Designing a minibinder for a Brevibacillus helix-turn-helix protein

The target is a sigma factor-like helix-turn-helix DNA-binding protein from Brevibacillus, or possibly one domain of it.

Target sequence: MLIDLASAIKAARLTPRQREALRLYYVEDLTLEDVGARMGLASGRKRASRLVITGLNRIAAVFARWNYGEVTKAQQWADATKTEEESR

Its site is mostly helical, combining nonpolar side chains and tyrosines with charged groups and a short loop. The binder is a helical protein of 94 residues.

Starting design: MSSNKRLRDELLQVYEAVEKLAERKKNNKKISPEEIVKPLAKLGALGAILYLFGGEEPDFDVSDLEDLFSKINEALYKLFFGDDGYDEYLKFIA

Predicted complex (target, then binder):
Amino acid sequence: MLIDLASAIKAARLTPRQREALRLYYVEDLTLEDVGARMGLASGRKRASRLVITGLNRIAAVFARWNYGEVTKAQQWADATKTEEESR
Amino acid sequence: MSSNKRLRDELLQVYEAVEKLAERKKNNKKISPEEIVKPLAKLGALGAILYLFGGEEPDFDVSDLEDLFSKINEALYKLFFGDDGYDEYLKFIA
Repeated sequence: MLIDLASAIKAARLTPRQREALRLYYVEDLTLEDVGARMGLASGRKRASRLVITGLNRIAAVFARWNYGEVTKAQQWADATKTEEESR
Repeated sequence: MSSNKRLRDELLQVYEAVEKLAERKKNNKKISPEEIVKPLAKLGALGAILYLFGGEEPDFDVSDLEDLFSKINEALYKLFFGDDGYDEYLKFIA
């Protein structure tokens, strides 16, 4: 993978709670209910879900921003190579 | 054996999404840049999670997922460039 993963994580600016929720969910394979219990969250599963989802989405947004132009260029190159894709 | 189950399951979902996009392209259906960027961004995020935790967590073993990452990258490459353009795809995701 040519993308610098360390730079992507830094740019995502994960909060400490997002980082811990991601660790519990993906490394320890806990359910969201158990993540909430382990972290002592008042709303339990709902808050754990928000932390995991927003943490993951922050990282994904970095990759989306960094690669959107390259995806567009790749499609233009592929379209030039395969002319039968002109039908829209 | 039960380690990394959630990551494995979510990577498999990305793989299935990419395969569905590849079928649409074979059938001459249009695929928007957003439809490609979404699974690519998800793959990057899952890879970043492995990077963030894989070297410092004693029981977190990433070796079983390397083949799955390779299959997903290959499927994305074939979606964009056909069989001969893998290096172009790697530049694309840099």

Each round mutates the parent, the best design so far, and is compared with it. All structures and changes in binding are computed, and none has been checked by experiment.

1. Binder E88, in helix 4, has no steady hold on the target. What does reversing its charge with E88→K do? Prediction: The rank stays about level, and the parent is kept. The lysine only grazes target E85, probably too lightly for the opposite charges to matter.

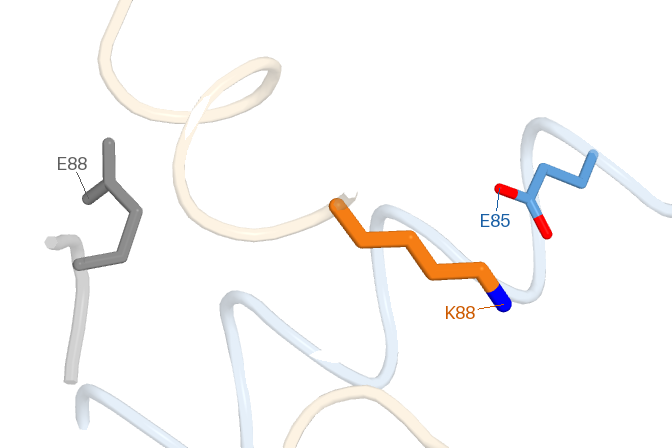
E88→K near target E85, with the old binder overlaid on the new pose; close-ups show old side chains in gray, new ones in orange and target residues in blue. These views use one predicted model apiece and draw its polar contacts as dashes; the text follows the consensus of the predictions, so the two can differ.

2. In helix 3, binder F80 rests against target V71 and A74. How does the smaller side chain of F80→L fare? Prediction: It ranks higher and becomes the parent. Leucine keeps only A74, but binder A48, Y77 and Y89 now reach target I59, M1 and K73, respectively. Removing the ring may let the surrounding helices settle more closely.

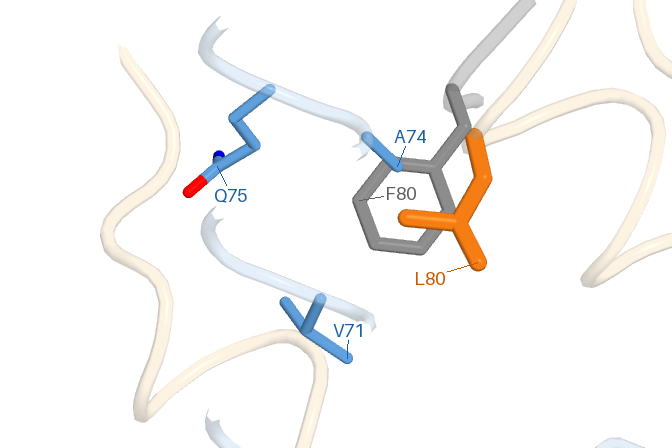
F80→L with target V71, A74 and Q75.

3. Binder G47, in helix 2, just brushes target L5. What comes of adding a methyl group through G47→A? Prediction: Predicted affinity is essentially unchanged, so the parent stays. Alanine suits a helix and meets L5, but binder Y89 loses target K73 and A74, which may offset the gain.

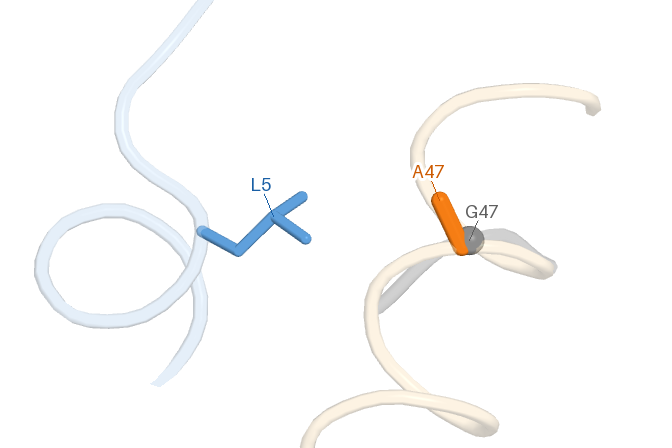
G47→A beside target L5.

4. In helix 1, the backbones of binder K5 and R6 hydrogen-bond to target D29. R6 also lies against target Y25 and Y26 and bonds to the backbone of Y25, D29 and L30. What if K5→R and R6→K exchange the two? Prediction: The effect is about neutral, and neither is kept. Both new residues form salt bridges with D29, but several hydrogen bonds disappear, suggesting an even trade.

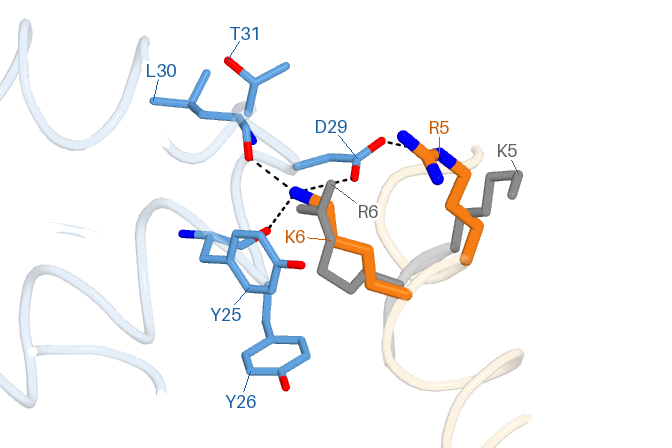
K5→R and R6→K with target Y25, Y26, D29, L30 and T31.

5. Binder A41 faces target A60 and A64, binder A45 faces target L56, I59 and A60, and binder L80 touches target A74. What follows from A41→T, A45→S and L80→F? Prediction: Predicted affinity falls sharply, and the parent remains. T41 adds target F63 and a hydrogen bond to N67, and F80 regains V71, but S45 hardly meets its neighbours. A hydroxyl may suit that nonpolar patch poorly, although undoing round 2 could also contribute.

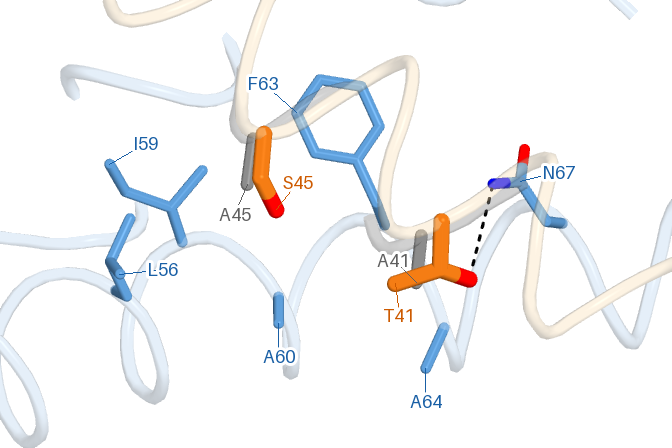
A41→T and A45→S with target L56, I59, A60, F63, A64 and N67.

6. Binder R6 spreads its hydrogen bonds over target Y25, D29 and L30. How does R6→K behave alone? Prediction: It ranks about even and is set aside. Lysine keeps the backbone bonds to Y25 and L30 and pairs with the charge of D29, while binder N4 and K5 let go of D29. Again, gains seem to balance losses.

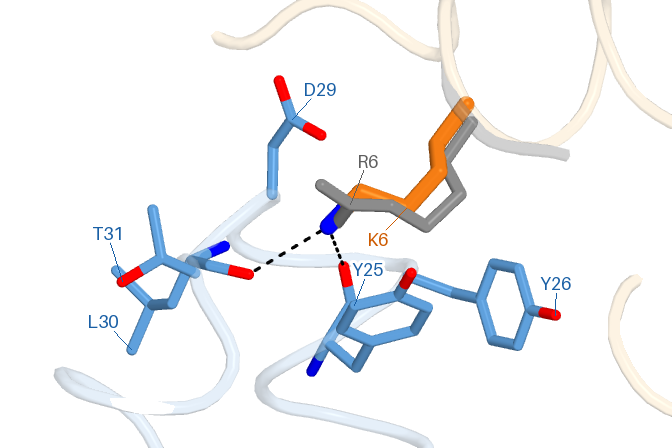
R6→K with target Y25, Y26, D29, L30 and T31.

7. Binder P33, early in helix 2, touches target Y68, T72 and Q75, whereas binder K71, in helix 3, has no steady partner. What is the effect of P33→A with K71→E? Prediction: The predicted effect is positive, and both mutations enter the parent. A33 keeps Y68 and hydrogen-bonds through its backbone to Q75, while binder F92 and I93 gain target Q76 and K73. E71 stays off the target. Removing the rigid proline may ease the fit, but neither mutation is tested alone.

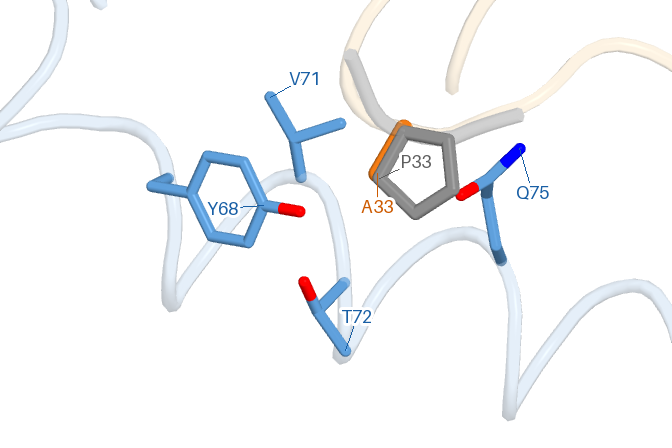
P33→A with target Y68, V71, T72 and Q75.

8. Binder L40, in helix 2, leans on target N67, and binder E88 skims target W77. Where do L40→Q and E88→F take the design? Prediction: It ranks far lower, leaving the parent in place. Q40 still meets N67, F88 finds no lasting partner, and binder Y89 loses target K73, A74 and W77. A loosened helix 4 or the added polarity at 40 could be responsible.

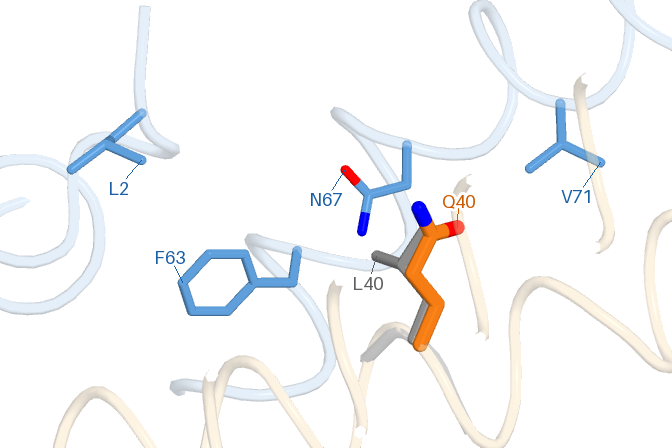
L40→Q with target L2, F63, N67 and V71.

9. Binder R6 bonds to the target's Y25–L30 stretch, while binder N73 and E88 only graze target M1 and W77, respectively. What happens with R6→K, N73→M and E88→K together? Prediction: Predicted affinity is lower, and all are dropped. K6 forms its salt bridge with target D29, M73 reaches target I3, and K88 lies against W77. These contacts do not explain the decline, though R6→K's earlier neutrality points toward the other two mutations.

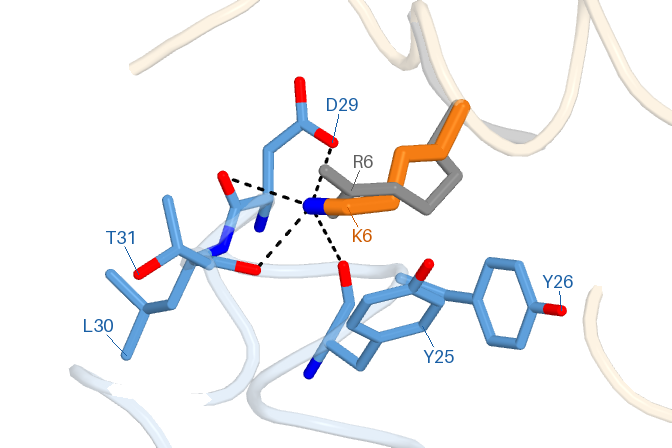
R6→K among target Y25, Y26, D29, L30 and T31.

10. Binder R6 still contacts target Y25, Y26, D29 and L30. What does R6→K alone do in the parent from round 7? Prediction: There is no appreciable change, and the parent stands. The salt bridge to D29 again comes at the expense of hydrogen bonds. Binder I49 also reaches target L22 and L56, as in every K6 variant so far, without lifting the rank.

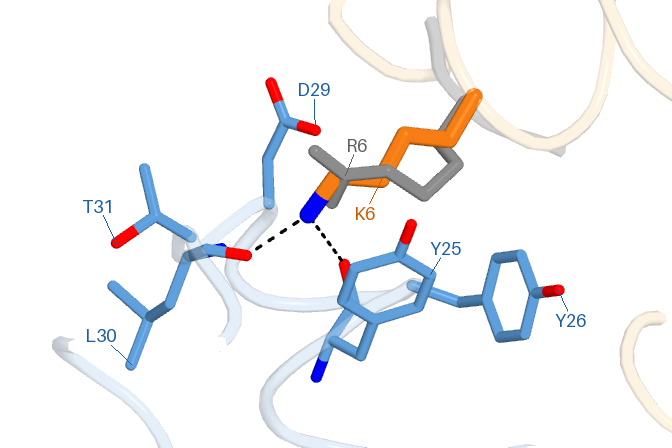
R6→K beside target Y25, Y26, D29, L30 and T31.

11. Binder I49, in helix 2, sits against target Y26. What does trimming it with I49→V achieve? Prediction: The two designs rank alike, so isoleucine stays. Valine preserves the contact with Y26, suggesting that the extra carbon contributes little.

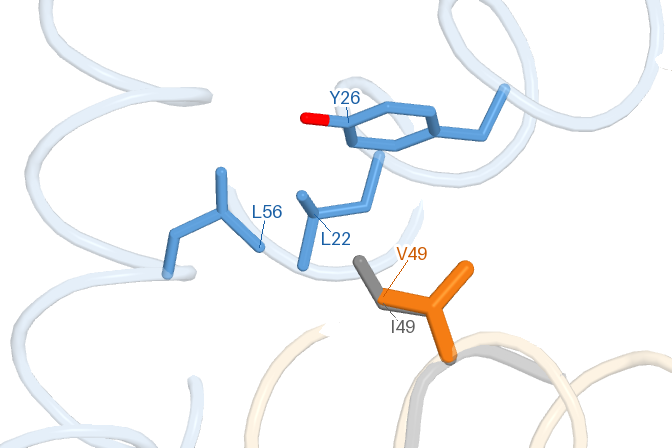
I49→V with target L22, Y26 and L56.

12. Along helix 2, binder V37 touches target A64, Y68 and V71, binder A45 touches target L56, I59 and A60, and binder Y51 touches target L5, A6 and I9. How do V37→E, A45→G and Y51→W fare? Prediction: The variant is far inferior by the score and is discarded. W51 keeps the tyrosine's partners, but E37 loses V71 and G45 makes only faint contact. A charge against nonpolar residues and a missing methyl group are both plausible causes.

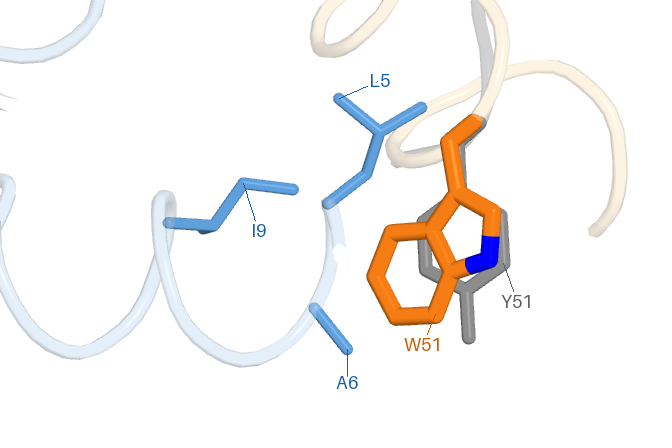
Y51→W with target L5, A6 and I9.

13. Binder A45 nestles against target L56, I59 and A60, and binder F92, in helix 4, covers target Q76, W77 and A80. What results from two methionines, A45→M and F92→M? Prediction: Predicted affinity drops steeply, and the parent is retained. M45 loses A60, and M92 has no steady contact. Methionine may be too long for the first spot and too flexible to replace the ring at the second, but their effects cannot be separated.

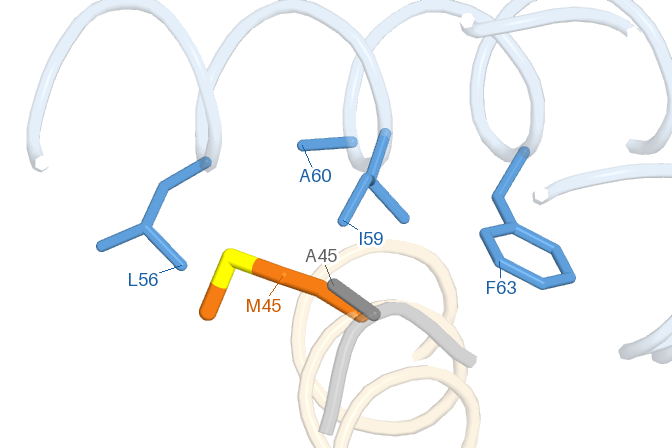
A45→M with target L56, I59, A60 and F63.

14. Binder E88 lightly brushes target W77. What does E88→K do by itself in the present parent? Prediction: The predicted effect is negative, so glutamate stays. K88 settles against W77, while binder Y89 loses target K73 and W77, and binder L80 loses target V71. Lysine may disturb packing that the starting design lacks, which would fit its neutrality in round 1 and could account for round 9.

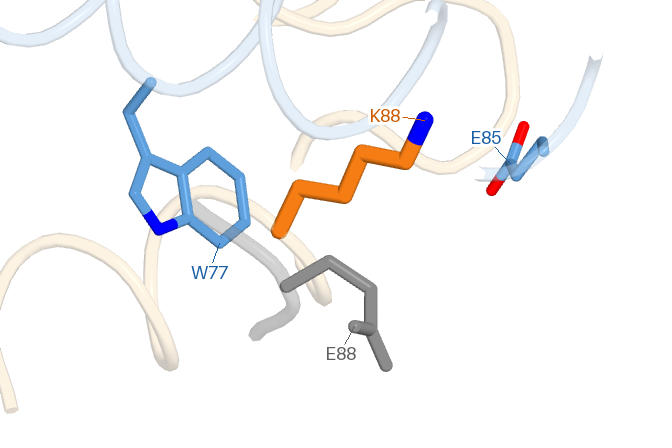
E88→K with target W77 and E85, the old binder overlaid on the new pose.

15. Binder S3 grazes target D29, binder V37 meets target A64, Y68 and V71, and binder F53, in helix 2, meets target R19, L22, R23 and V27. What do S3→Y, V37→I and F53→L bring? Prediction: The rank holds roughly steady, and the parent continues. Y3 finds no steady partner, I37 keeps all of valine's, and L53 gives up only V27. Staying nonpolar at 37 and 53 probably preserves most of the fit.

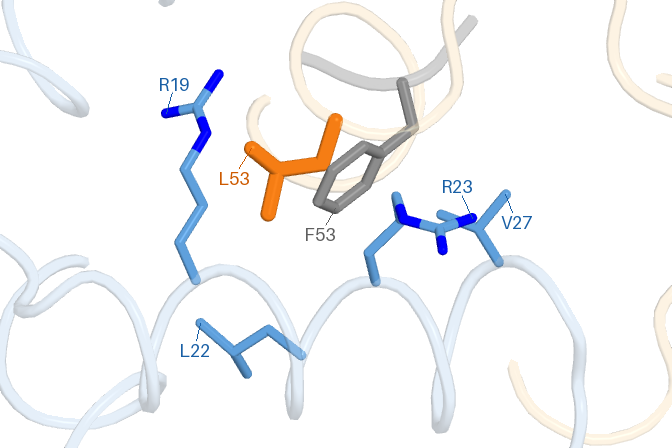
F53→L with target R19, L22, R23 and V27.

16. Binder R6 bonds around target D29, binder I36 touches target V71 and Q75, and binder F92 touches target Q76, W77 and A80. What is the result of R6→E, I36→M and F92→Y? Prediction: Predicted affinity is about the same, and none is adopted. E6 loses arginine's hydrogen bonds but stays against target Y25 and Y26, M36 keeps V71, and Y92 keeps W77. Binder N4 gains bonds to the backbone of target Y26 and V27, perhaps compensating. A positive charge at 6 appears dispensable here.

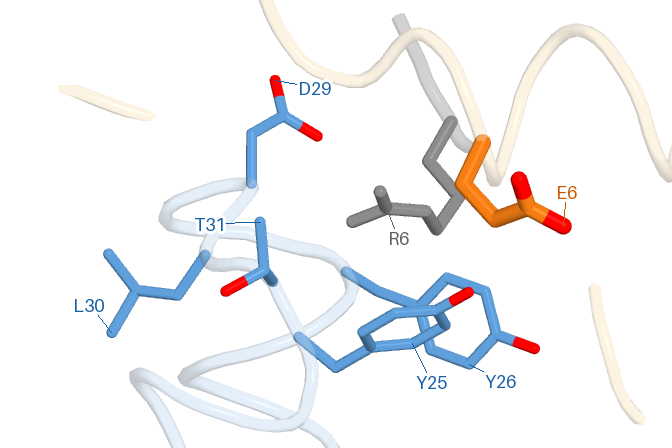
R6→E with target Y25, Y26, D29, L30 and T31.

17. In helix 2, binder K42 touches target L56, binder I49 touches target Y26, and binder F53 touches target R19, L22, R23 and V27. How does the combination K42→N, I49→V and F53→Y compare? Prediction: It ranks alongside the parent without replacing it. N42 just skims target A60, and V49 keeps Y26. Y53 loses L22 but hydrogen-bonds to the backbone of R19, possibly an even exchange.

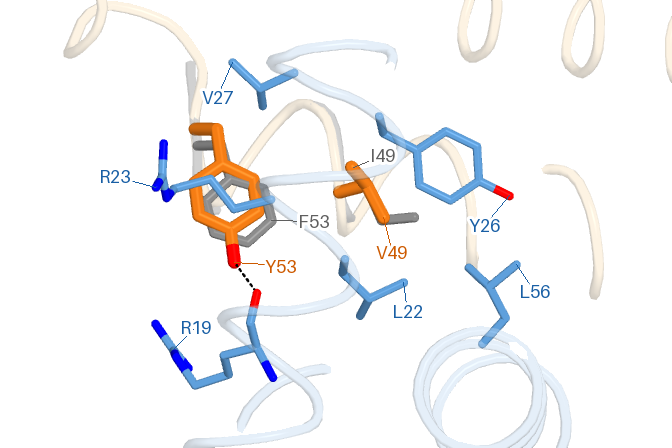
F53→Y and I49→V with target R19, L22, R23, Y26, V27 and L56.

18. Binder K5 and R6 hydrogen-bond to target D29, with R6 also reaching Y25, Y26 and L30, and binder I49 rests on target Y26. What happens when K5→R and R6→K are joined by I49→L? Prediction: Predicted affinity rises, and all three are carried forward. R5 and K6 form salt bridges with D29, L49 spans target L22, Y26 and L56, and binder S2 and S3 engage target V27. Since the first two mutations are neutral in round 4, leucine's different branching may be what helps. However, it is never tested alone, and isoleucine reaches the same partners in other rounds without benefit.

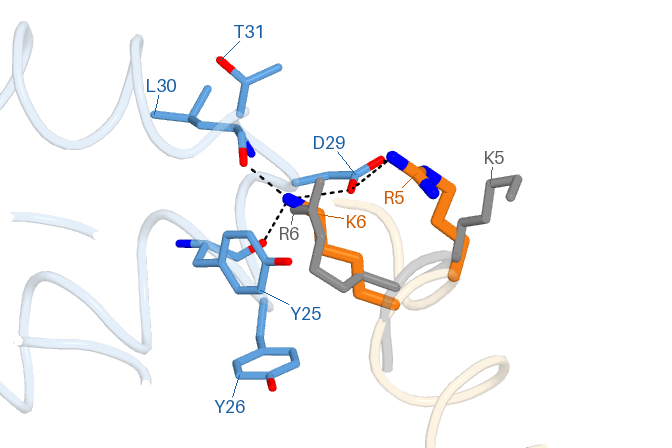
K5→R and R6→K beside target Y25, Y26, D29, L30 and T31.

19. Binder V37 lies against target A64, Y68 and V71, and binder Y89 against target K73, A74 and W77. What do two glutamates, V37→E and Y89→E, do? Prediction: The design ranks much lower, and the parent is kept. The binder shifts on the target, with E37 holding only Y68 and E89 making no steady contact. Charged groups probably substitute poorly for this packing, though either mutation could dominate.

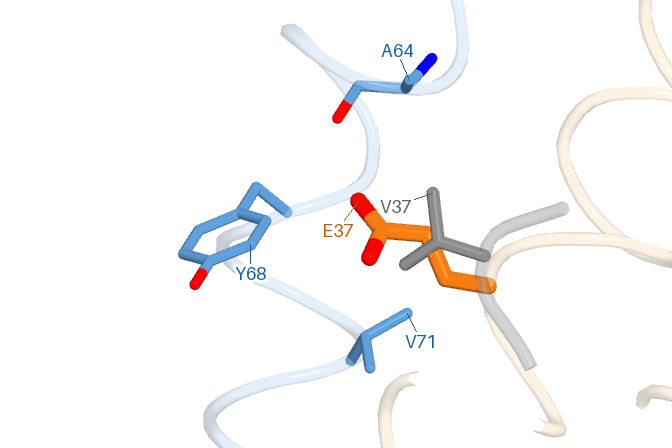
V37→E with target A64, Y68 and V71.

The best design comes from round 18 and ranks far above the start, with a confidently predicted interface. It carries K5→R, R6→K, P33→A, I49→L, K71→E and F80→L.

Final design: MSSNRKLRDELLQVYEAVEKLAERKKNNKKISAEEIVKPLAKLGALGALLYLFGGEEPDFDVSDLEDLFSEINEALYKLLFGDDGYDEYLKFIA

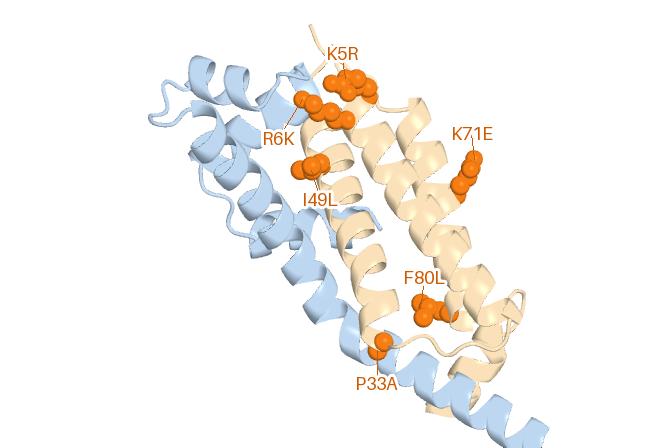
The final complex, with the target in pale blue, the binder in pale orange and side chains that differ from the start as orange spheres.

What does this target want from a binder? The predictions favor a largely nonpolar face on helix 2: alanine at binder 41 and 45 against the target's L56–A64 stretch, valine or isoleucine at 37 against target A64, Y68 and V71, and leucine at 49 against target L22, Y26 and L56. Binder 53 accepts phenylalanine, leucine or tyrosine near target R23.

Toward the target's other end, they favor leucine over phenylalanine at binder 80, aromatic rings at 89 and 92 against target W77, and alanine at 33 together with glutamate at 71. Around target D29, the best design uses positive side chains at binder 5 and 6, although position 6 is tolerant.

The predictions argue against lysine at binder 88 once helix 4 is engaged. They also disfavor designs with glutamate at 37 or 89, glutamine at 40, methionine at 92, or serine, glycine or methionine at 45. Those warnings all come from combined mutations, and the most consistent concern positions 37 and 45.